Edits to a nanobody designed against a bacterial nuclear transport factor 2 family protein

The target was a nuclear transport factor 2 family protein from bacteria.

Target sequence: MPQHNPREASQQLLDWNRRHLTAHGPLDEAAIAEVFASQFTVKANGRLHPANHRNYLEFLENFRRDIRQIDYDIHETVAEGDNAVLAITAHVTRLNADVDRFEAMLMLSFDQEGLVTLWHEVYVRS

Starting nanobody, numbered sequentially rather than by an antibody scheme: QVQLQESGGGLVQAGGSLRLSCAASGSLEDYDIVGWYRQAPGKQREFVAISVFGFTIYAGSVKGRFTISRDNAKNTVYLQMNSLEPEDTAVYYCNVMNPSDNYWGQGTQVTVSA

Predicted structure:
């Protein structure tokens, strides 16, 4: 059985973010199920939230409300087992054309089917 | 379970100001998104102002007139509403959410007379 590649899965997740986390992009539970396990954990700057597809959809609809475009610069990826850690700069272009920049370390864990079980981000606005 | 209680609504003449408060029964630090929505009679509920990880977003119709803020010591979210117009008449709802939870207040009526 071929094993999933956490480097490739992480790239696919960032592509998913570009397509779905914009104000006018399509988003529903089925889209979330393409990349996230039915139960997963979101941890951001020390706060941990267990999530499912429905609750995450409600959250993402507000998160994406003012986003025209997201771009990533991936500086490094370190992968081992079912985990990847990405050193990234995220550029969030708002509907009014302002650009917000974030420097992040993002750890992603995947299940045996390549679906995200952990989104662990530590970030600062830059 | 956090409970949310709005206050500060009422009747005001056009051009006036109101400050809405939303008191939470527990810490608001667990919620990444806090905000205000409103529903006018016969219309769908619409967002007014939200704070997403500290970044504020306003509906176009209220930008420049309304300001969302929070007081961490009081576990309270505020909506300062200036230059009120009759079209701002609605029930205003407080909302908090994170990837796990989504809670709403009971609402407070704001009525803006000509």
């Amino acid at each position: 059985m071929p094993q999933h590649n956490p480097r490739e899965a992480s790239q696919q997740l960032l592509d998913w973010n570009r397509r779905h986390l914009t104000a006018h992009g399509p988003l529903d539970e089925a889209a979330i199920a393409e990349v996230f396990a039915s139960q997963f954990t979101v941890k951001a700057n020390g706060r941990l939230h267990p999530a499912n597809h429905r609750n995450y959809l409600e959250f993402l609809e507000n998160f994406r409300r003012d986003i025209r475009q997201i771009d990533y610069d991936i500086h490094e990826t370190v992968a081992e087992g079912d985990n990847a850690v990405l050193a990234i700069t995220a550029h969030v272009t708002r509907l009014n054309a302002d650009v917000d920049r974030f420097e992040a370390m993002l750890m992603l864990s995947f299940d045996q089917e390549g679906l995200v079980t952990l989104w662990h981000e530590v970030y600062v606005r830059s | 379970q956090v409970q949310l209680q709005e206050s500060g609504g009422g009747l005001v003449q056009a051009g006036g100001s109101l400050r809405l408060s939303c008191a939470a029964s527990g810490s608001l630090e667990d919620y990444d998104i806090v905000g205000w929505y409103r529903q006018a009679p016969g219309k769908q509920r619409e967002f007014v102002a939200i704070s997403v990880f500290g970044f504020t977003i306003y509906a176009g119709s209220v930008k420049g007139r309304f300001t969302i803020s929070r007081d961490n010591a009081k576990n309270t979210v505020y909506l300062q509403m200036n230059s009120l117009e009759p079209e701002d008449t609605a029930v205003y709802y407080c909302n908090v959410m994170n990837p796990s939870d989504n809670y709403w207040g009971q609402g407070t009526q704001v009525t803006v007379s000509a």

All structures and changes in binding described here were predicted by computation, and none was measured.

1. The first variant introduced D30W and F53D into the starting binder. D30, in CDR1, had grazed target R47 and H49, while F53, in CDR2, had rested against target F59 and F63. The variant was predicted to bind about as well as the starting design, which remained the current lead. W30 lay against R47 and H49, D53 hydrogen-bonded to target Y123, and binder I33 reached F63. These gains may have offset the lost aromatic packing, or F53 may have contributed little.

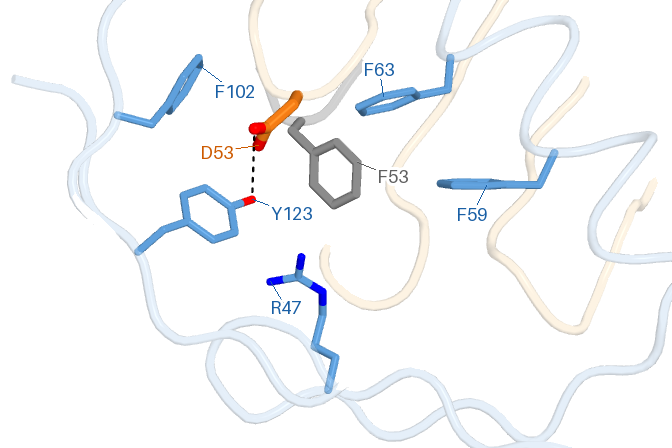
F53D with target R47, F59, F63 and Y123; in the close-ups, old side chains are gray, new ones orange and target residues blue. These views use one predicted model apiece and draw its polar contacts as dashes; the text follows the consensus of the predictions, so the two can differ.

2. P99F and N102K both altered CDR3. P99 had sat in a largely hydrophobic patch formed by target V42, H49, Y56 and F59, and N102 had hydrogen-bonded to target E58. The pair was flagged for a large predicted loss of affinity. F99 additionally reached target A51 and N55, and K102 formed a salt bridge with E58, but binder D32, M97 and N98 each lost packing. Accommodating the phenyl ring may have displaced its neighbors, although the two edits were not tested apart.

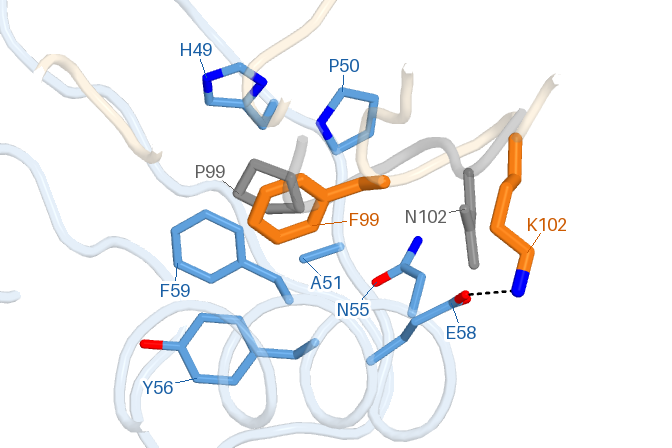
P99F and N102K with target H49, A51, N55, Y56, E58 and F59.

3. F55L was combined with P99T. F55, in CDR2, had leaned on target R94 and D100, and P99 had occupied the hydrophobic patch. Modelling suggested much poorer binding than for the current lead. L55 only brushed its neighbors, T99 lacked the contact with target H49, and the backbone of binder S100 lost its hydrogen bond to target N55. A smaller residue at 55 and a hydroxyl in nonpolar surroundings at 99 could both have been costly.

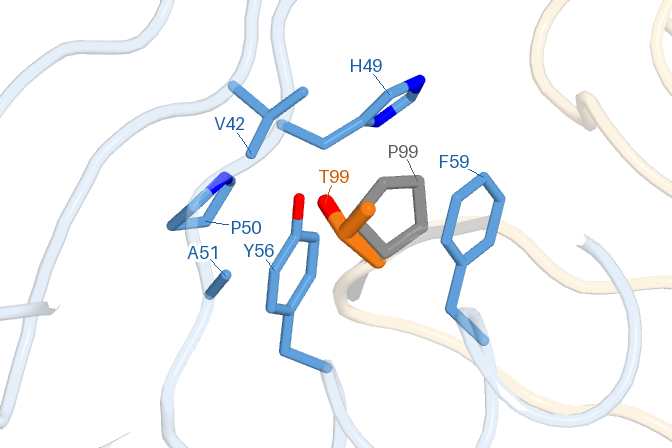
P99T with target V42, H49, Y56 and F59.

4. The next variant carried D30Y, I57Q, S100Y and N102H. On the target, D30 had skimmed R47 and H49, I57 had contacted R65 and D66, S100 had hydrogen-bonded to N55 and the P50 backbone, and N102 to E58. Once these edits were introduced, the computed interaction weakened sharply. Y30 stayed peripheral, and Q57 and H102 kept the earlier partners, but Y100 exchanged hydrogen bonds for packing against target P50 and A51. Losing the small, polar serine was a plausible cause.

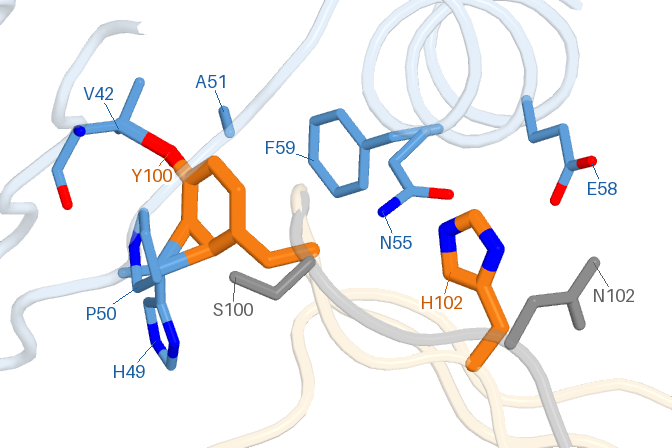
S100Y and N102H with target P50, A51, N55 and E58.

5. V52I and P99I placed isoleucine in CDR2 and CDR3. V52 had touched target F63, and P99 had touched target V42, H49, Y56 and F59. This variant was expected to bind more avidly than the current lead, and both edits were carried forward. The isoleucines kept the same partners, and the binder D30 backbone gained a hydrogen bond to target R47, although binder D32, M97 and S100 lost contacts. Somewhat larger aliphatic groups probably fitted these nonpolar surfaces more fully, but neither edit could be credited alone.

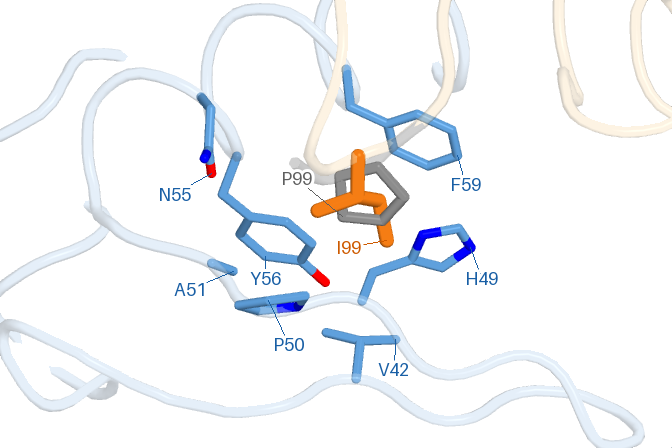
P99I with target V42, H49, Y56 and F59.

6. N98Y and I99M changed adjacent CDR3 residues. N98 had lain against target H49, and I99 had filled the hydrophobic patch. The prediction flagged a large loss of affinity. The binder could not be placed on the target with confidence, so there were no reliable contacts to explain the result.

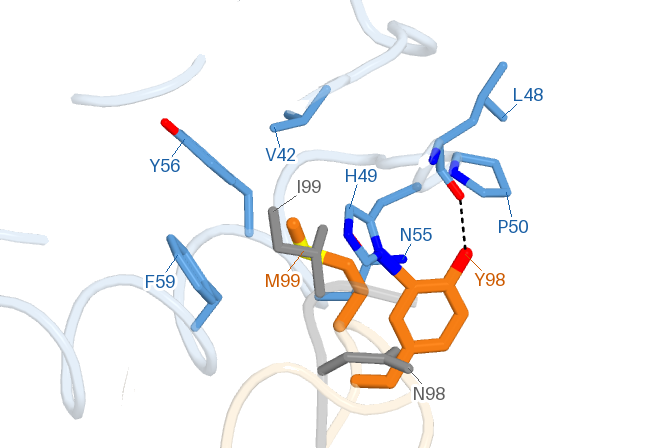
N98Y and I99M with target V42, H49, Y56 and F59.

7. F55R and I57N were made in CDR2. In the current lead, F55 had contacted target D100 and R125, and I57 had contacted target R65 and D66. The calculation suggested better binding, and the variant became the current lead. R55 formed a salt bridge with D66 and lay along target R94, despite the nearby positive charges of R94 and R125, while N57 kept the isoleucine's partners. This highly charged surface appeared to suit polar side chains, with the salt bridge perhaps outweighing the repulsion.

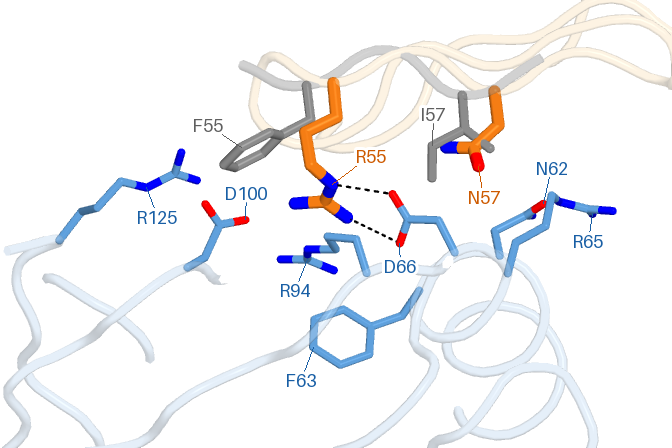
F55R and I57N with target R65, D66, R94, D100 and R125.

8. E29G, Y31Q, F53Y and N102Y were tested together. E29 and Y31 had grazed target R47, F53 had rested on target F59 and F63, and N102 had hydrogen-bonded to target E58. With these edits, the modelled interaction became far weaker. G29 and Q31 made only marginal contact, Y53 engaged target F63, Y123 and R125, and Y102 found no stable partner. Binder D30, Y37 and R55 also lost their polar links to target R47, N62 and D66, respectively, suggesting disruption across the interface.

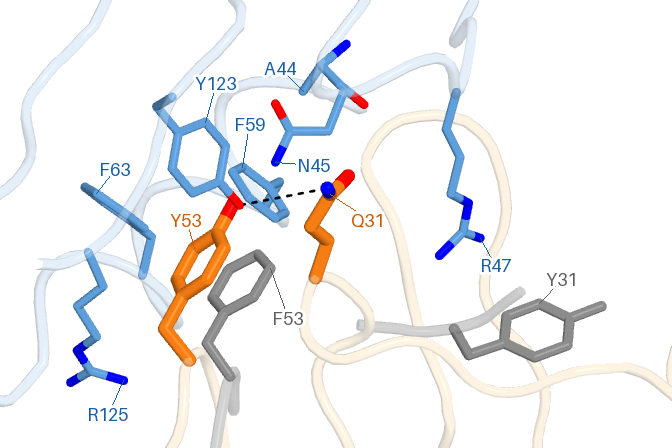
F53Y and Y31Q with target A44, R47, F59, F63, Y123 and R125.

9. I52F and S100R enlarged two binder side chains. I52 had contacted target F63, and S100 had hydrogen-bonded to the backbone of target P50. The variant was predicted to bind far less avidly than the current lead. F52 covered target F59 and F63, binder F53 lost contact with both, and R100 touched P50 without the hydrogen bond. Crowding in CDR2 may have contributed, as may the replacement of serine by a bulky residue, which also occurred in variant 4.

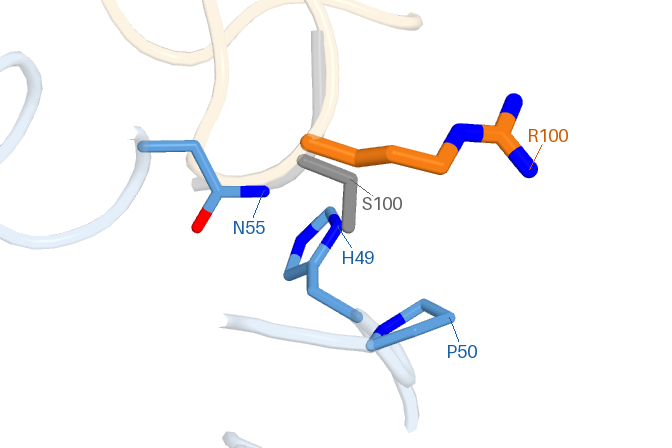
S100R with target H49, P50 and N55.

10. This variant combined E29D, I50Q, F53G and N98T. On the target, E29 had brushed R47, I50 had lain against N62 and R65, F53 against F59 and F63, and N98 against H49. The set was flagged for a predicted gain in affinity, and all four edits were carried forward. Q50 hydrogen-bonded to the N62 backbone while still touching R65, T98 stayed on H49, and binder M97 regained contact with N62. D29 and G53 made little or no contact. The new hydrogen bond may have helped, and, as in variant 1, the ring at 53 appeared dispensable.

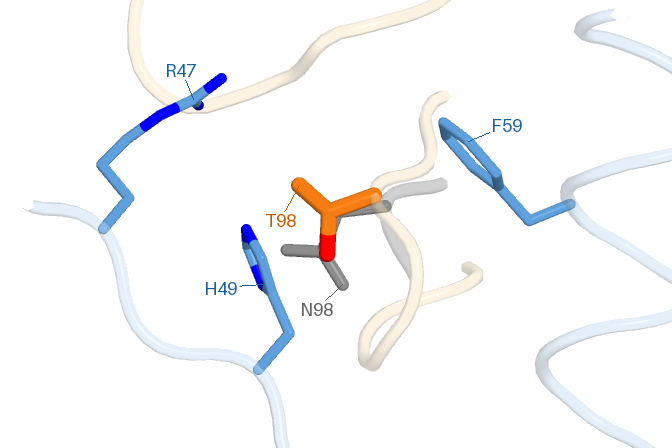
N98T with target R47, H49 and F59.

11. I33S was paired with I99L. I33, in CDR1, had rested on target F59 and N62, and I99 had occupied the hydrophobic patch. Modelling pointed to poorer binding than for the current lead. L99 retained the patch and added target A51, but S33 only grazed N62, and binder I52 and M97 lost contact with target F63 and F59, respectively. Reduced nonpolar coverage of this helical face was a likely reason, although leucine's different branching may also have mattered.

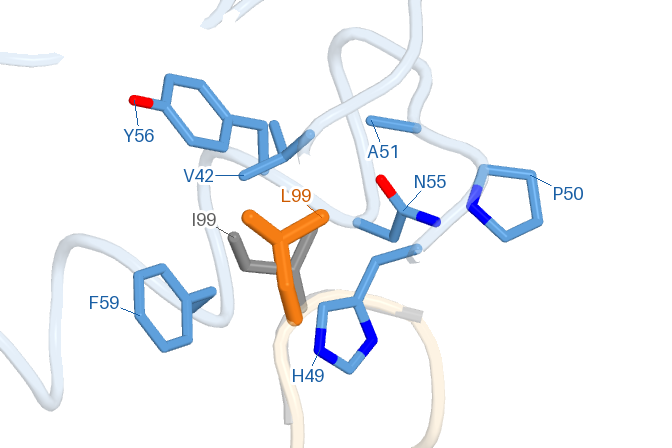
I99L with target V42, H49, A51, Y56 and F59.

12. T98D and I99W were introduced into CDR3. T98 had touched target H49, and I99 had touched target V42, H49, Y56 and F59. With both in place, the predicted interaction weakened greatly. D98 hydrogen-bonded to H49, while binder S100 lost its own bond to H49 and gained a backbone bond to target N55. W99 extended to target A44. The indole may have been too large for the patch, or the carboxylate costly to shield from water.

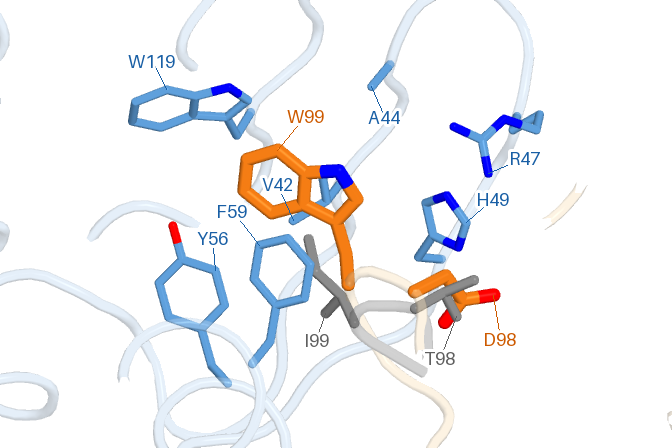
T98D and I99W with target V42, A44, H49, Y56 and F59.

13. D30H, D32E, I33T and R55L were applied together. Target R47 had been held by the D30 backbone and a D32 salt bridge, I33 had contacted target F59 and N62, and R55 had paired with target D66. The variant was expected to bind much less avidly than the current lead. E32 kept the salt bridge, but H30 and T33 made only glancing contact, and L55 moved to target D100 and F102. Binder Y37 and N57 lost hydrogen bonds to N62 and D66. Releasing D66 and loosening the packing on F59 probably both contributed.

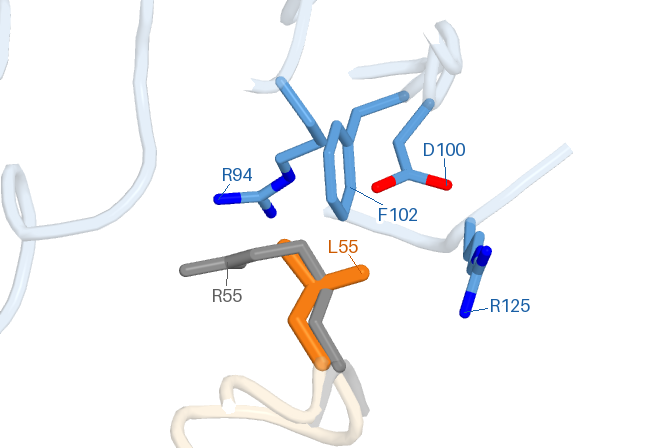
R55L with target R94, D100, F102 and R125, the earlier binder being superimposed on the new pose.

14. R55K was tested with T98I. R55 had formed a salt bridge with target D66 beside target R94, and T98 had lain against target H49. The calculation flagged a large loss of affinity. K55 paired with target D100 instead, close to target R94 and R125. I98 stayed on H49, but binder N57 and S100 lost their hydrogen bonds to D66 and H49. Arginine's reach and shape may have mattered beyond its charge, although T98I could equally have been responsible.

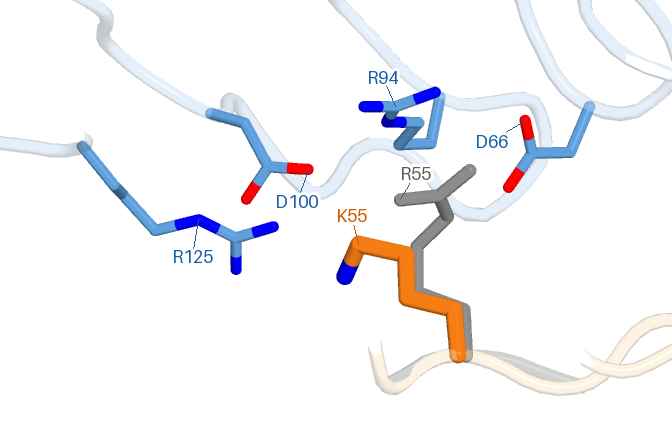
R55K with target D66, R94, D100 and R125.

15. The next edits were Y31I, D32N, Q50P and R55Y. Y31 had skimmed target R47, D32 and R55 had formed salt bridges with target R47 and D66, and Q50 had hydrogen-bonded to the target N62 backbone. Modelling suggested far poorer binding. I31 remained marginal, N32 had no lasting contact, and Y55 lay against target D66, R94 and N96. The new proline, which cannot donate a hydrogen bond, only brushed target R65, and binder Y37 and F47 also lost contacts. Removing several polar anchors at once probably accounted for the result.

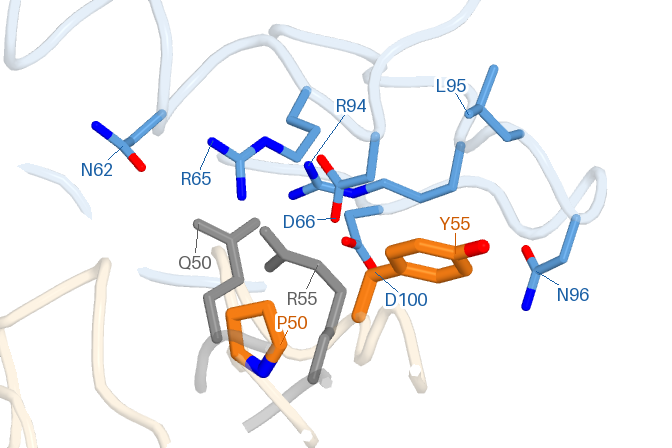
R55Y and Q50P with target N62, R65, D66, R94 and N96.

16. D32T and I33T were confined to CDR1. D32 had paired with target R47 and touched target F59, and I33 had rested on target F59 and N62. Once the threonines were introduced, the computed interaction weakened severely. The binder shifted, leaving T32 without a stable partner and T33 on N62 alone. Binder D29 took up a salt bridge with R47, but framework residue Y37 lost its hydrogen bonds to target N62 and R65. The original pair may therefore have helped to seat the whole binder.

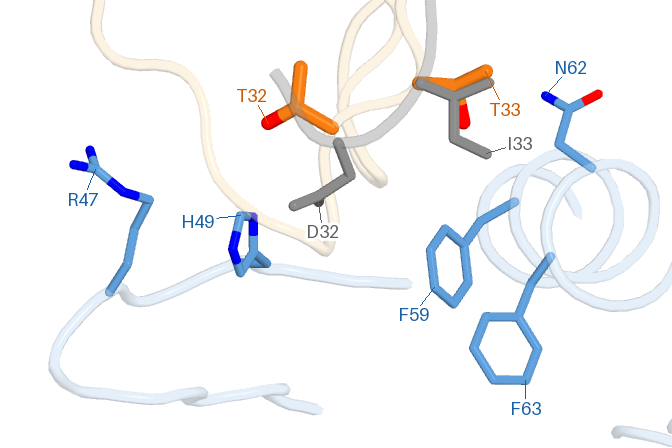
D32T and I33T with target R47, H49, F59 and N62.

17. T98H and I99V were made in CDR3, where T98 had contacted target H49 and I99 had filled the hydrophobic patch. The variant was predicted to bind less avidly than the current lead. H98 hydrogen-bonded to H49, and V99 kept the patch and added target A51. Binder D32 lost contact with target R47 and F59, while binder D30 took over the salt bridge and Q50 gained hydrogen bonds. The shorter valine or larger histidine may have altered the fit, but the contacts gave no clear explanation.

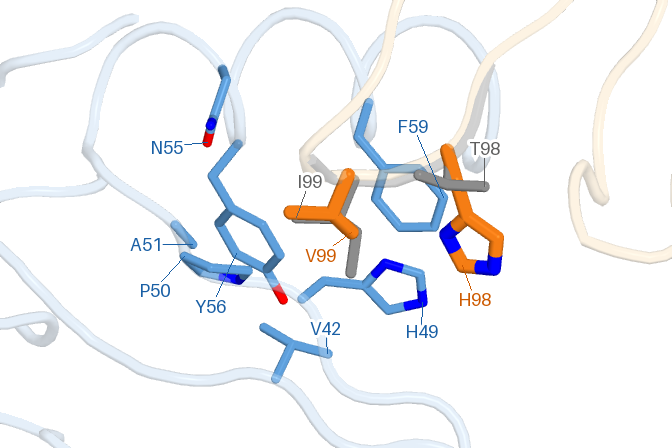
T98H and I99V with target V42, H49, A51, Y56 and F59.

The best design overall was variant 10, which carried E29D, I50Q, V52I, F53G, F55R, I57N, N98T and P99I. It was predicted to bind far better than the starting nanobody, and its interface was modelled with confidence.

Final sequence: QVQLQESGGGLVQAGGSLRLSCAASGSLDDYDIVGWYRQAPGKQREFVAQSIGGRTNYAGSVKGRFTISRDNAKNTVYLQMNSLEPEDTAVYYCNVMTISDNYWGQGTQVTVSA

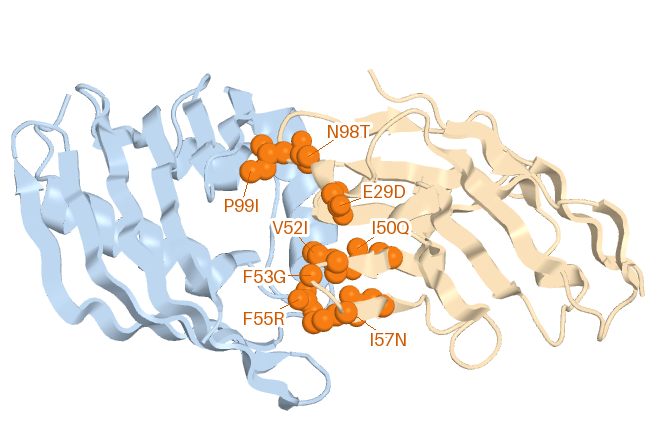
The final complex, with the target pale blue, the binder pale orange and side chains that differ from the start as orange spheres.

Because every variant combined edits, the preferences at single positions remained inferences. The predictions favored an aliphatic core, with binder I99 in the patch of target V42, H49, Y56 and F59, binder I33 and M97 on target F59 and N62, and binder I52 on target F63. Around it they favored matched polar groups: salt bridges from binder D32 to target R47 and from binder R55 to target D66, and hydrogen bonds from binder Y37 and Q50 to target N62, binder N57 to target D66, and binder N102 to target E58. Small hydroxyl-bearing residues at binder positions 98 and 100 suited the area around target H49, and position 53 needed no ring.

The predictions disfavored variants with aromatic residues at binder position 99, bulky residues at 100, small polar residues at 33, or replacements for D32, R55 or N102. Even conservative exchanges, such as leucine or valine for I99 and lysine for R55, appeared only in variants with weaker predicted binding. New contacts at an edited position were a poor guide on their own, especially when established contacts elsewhere were lost.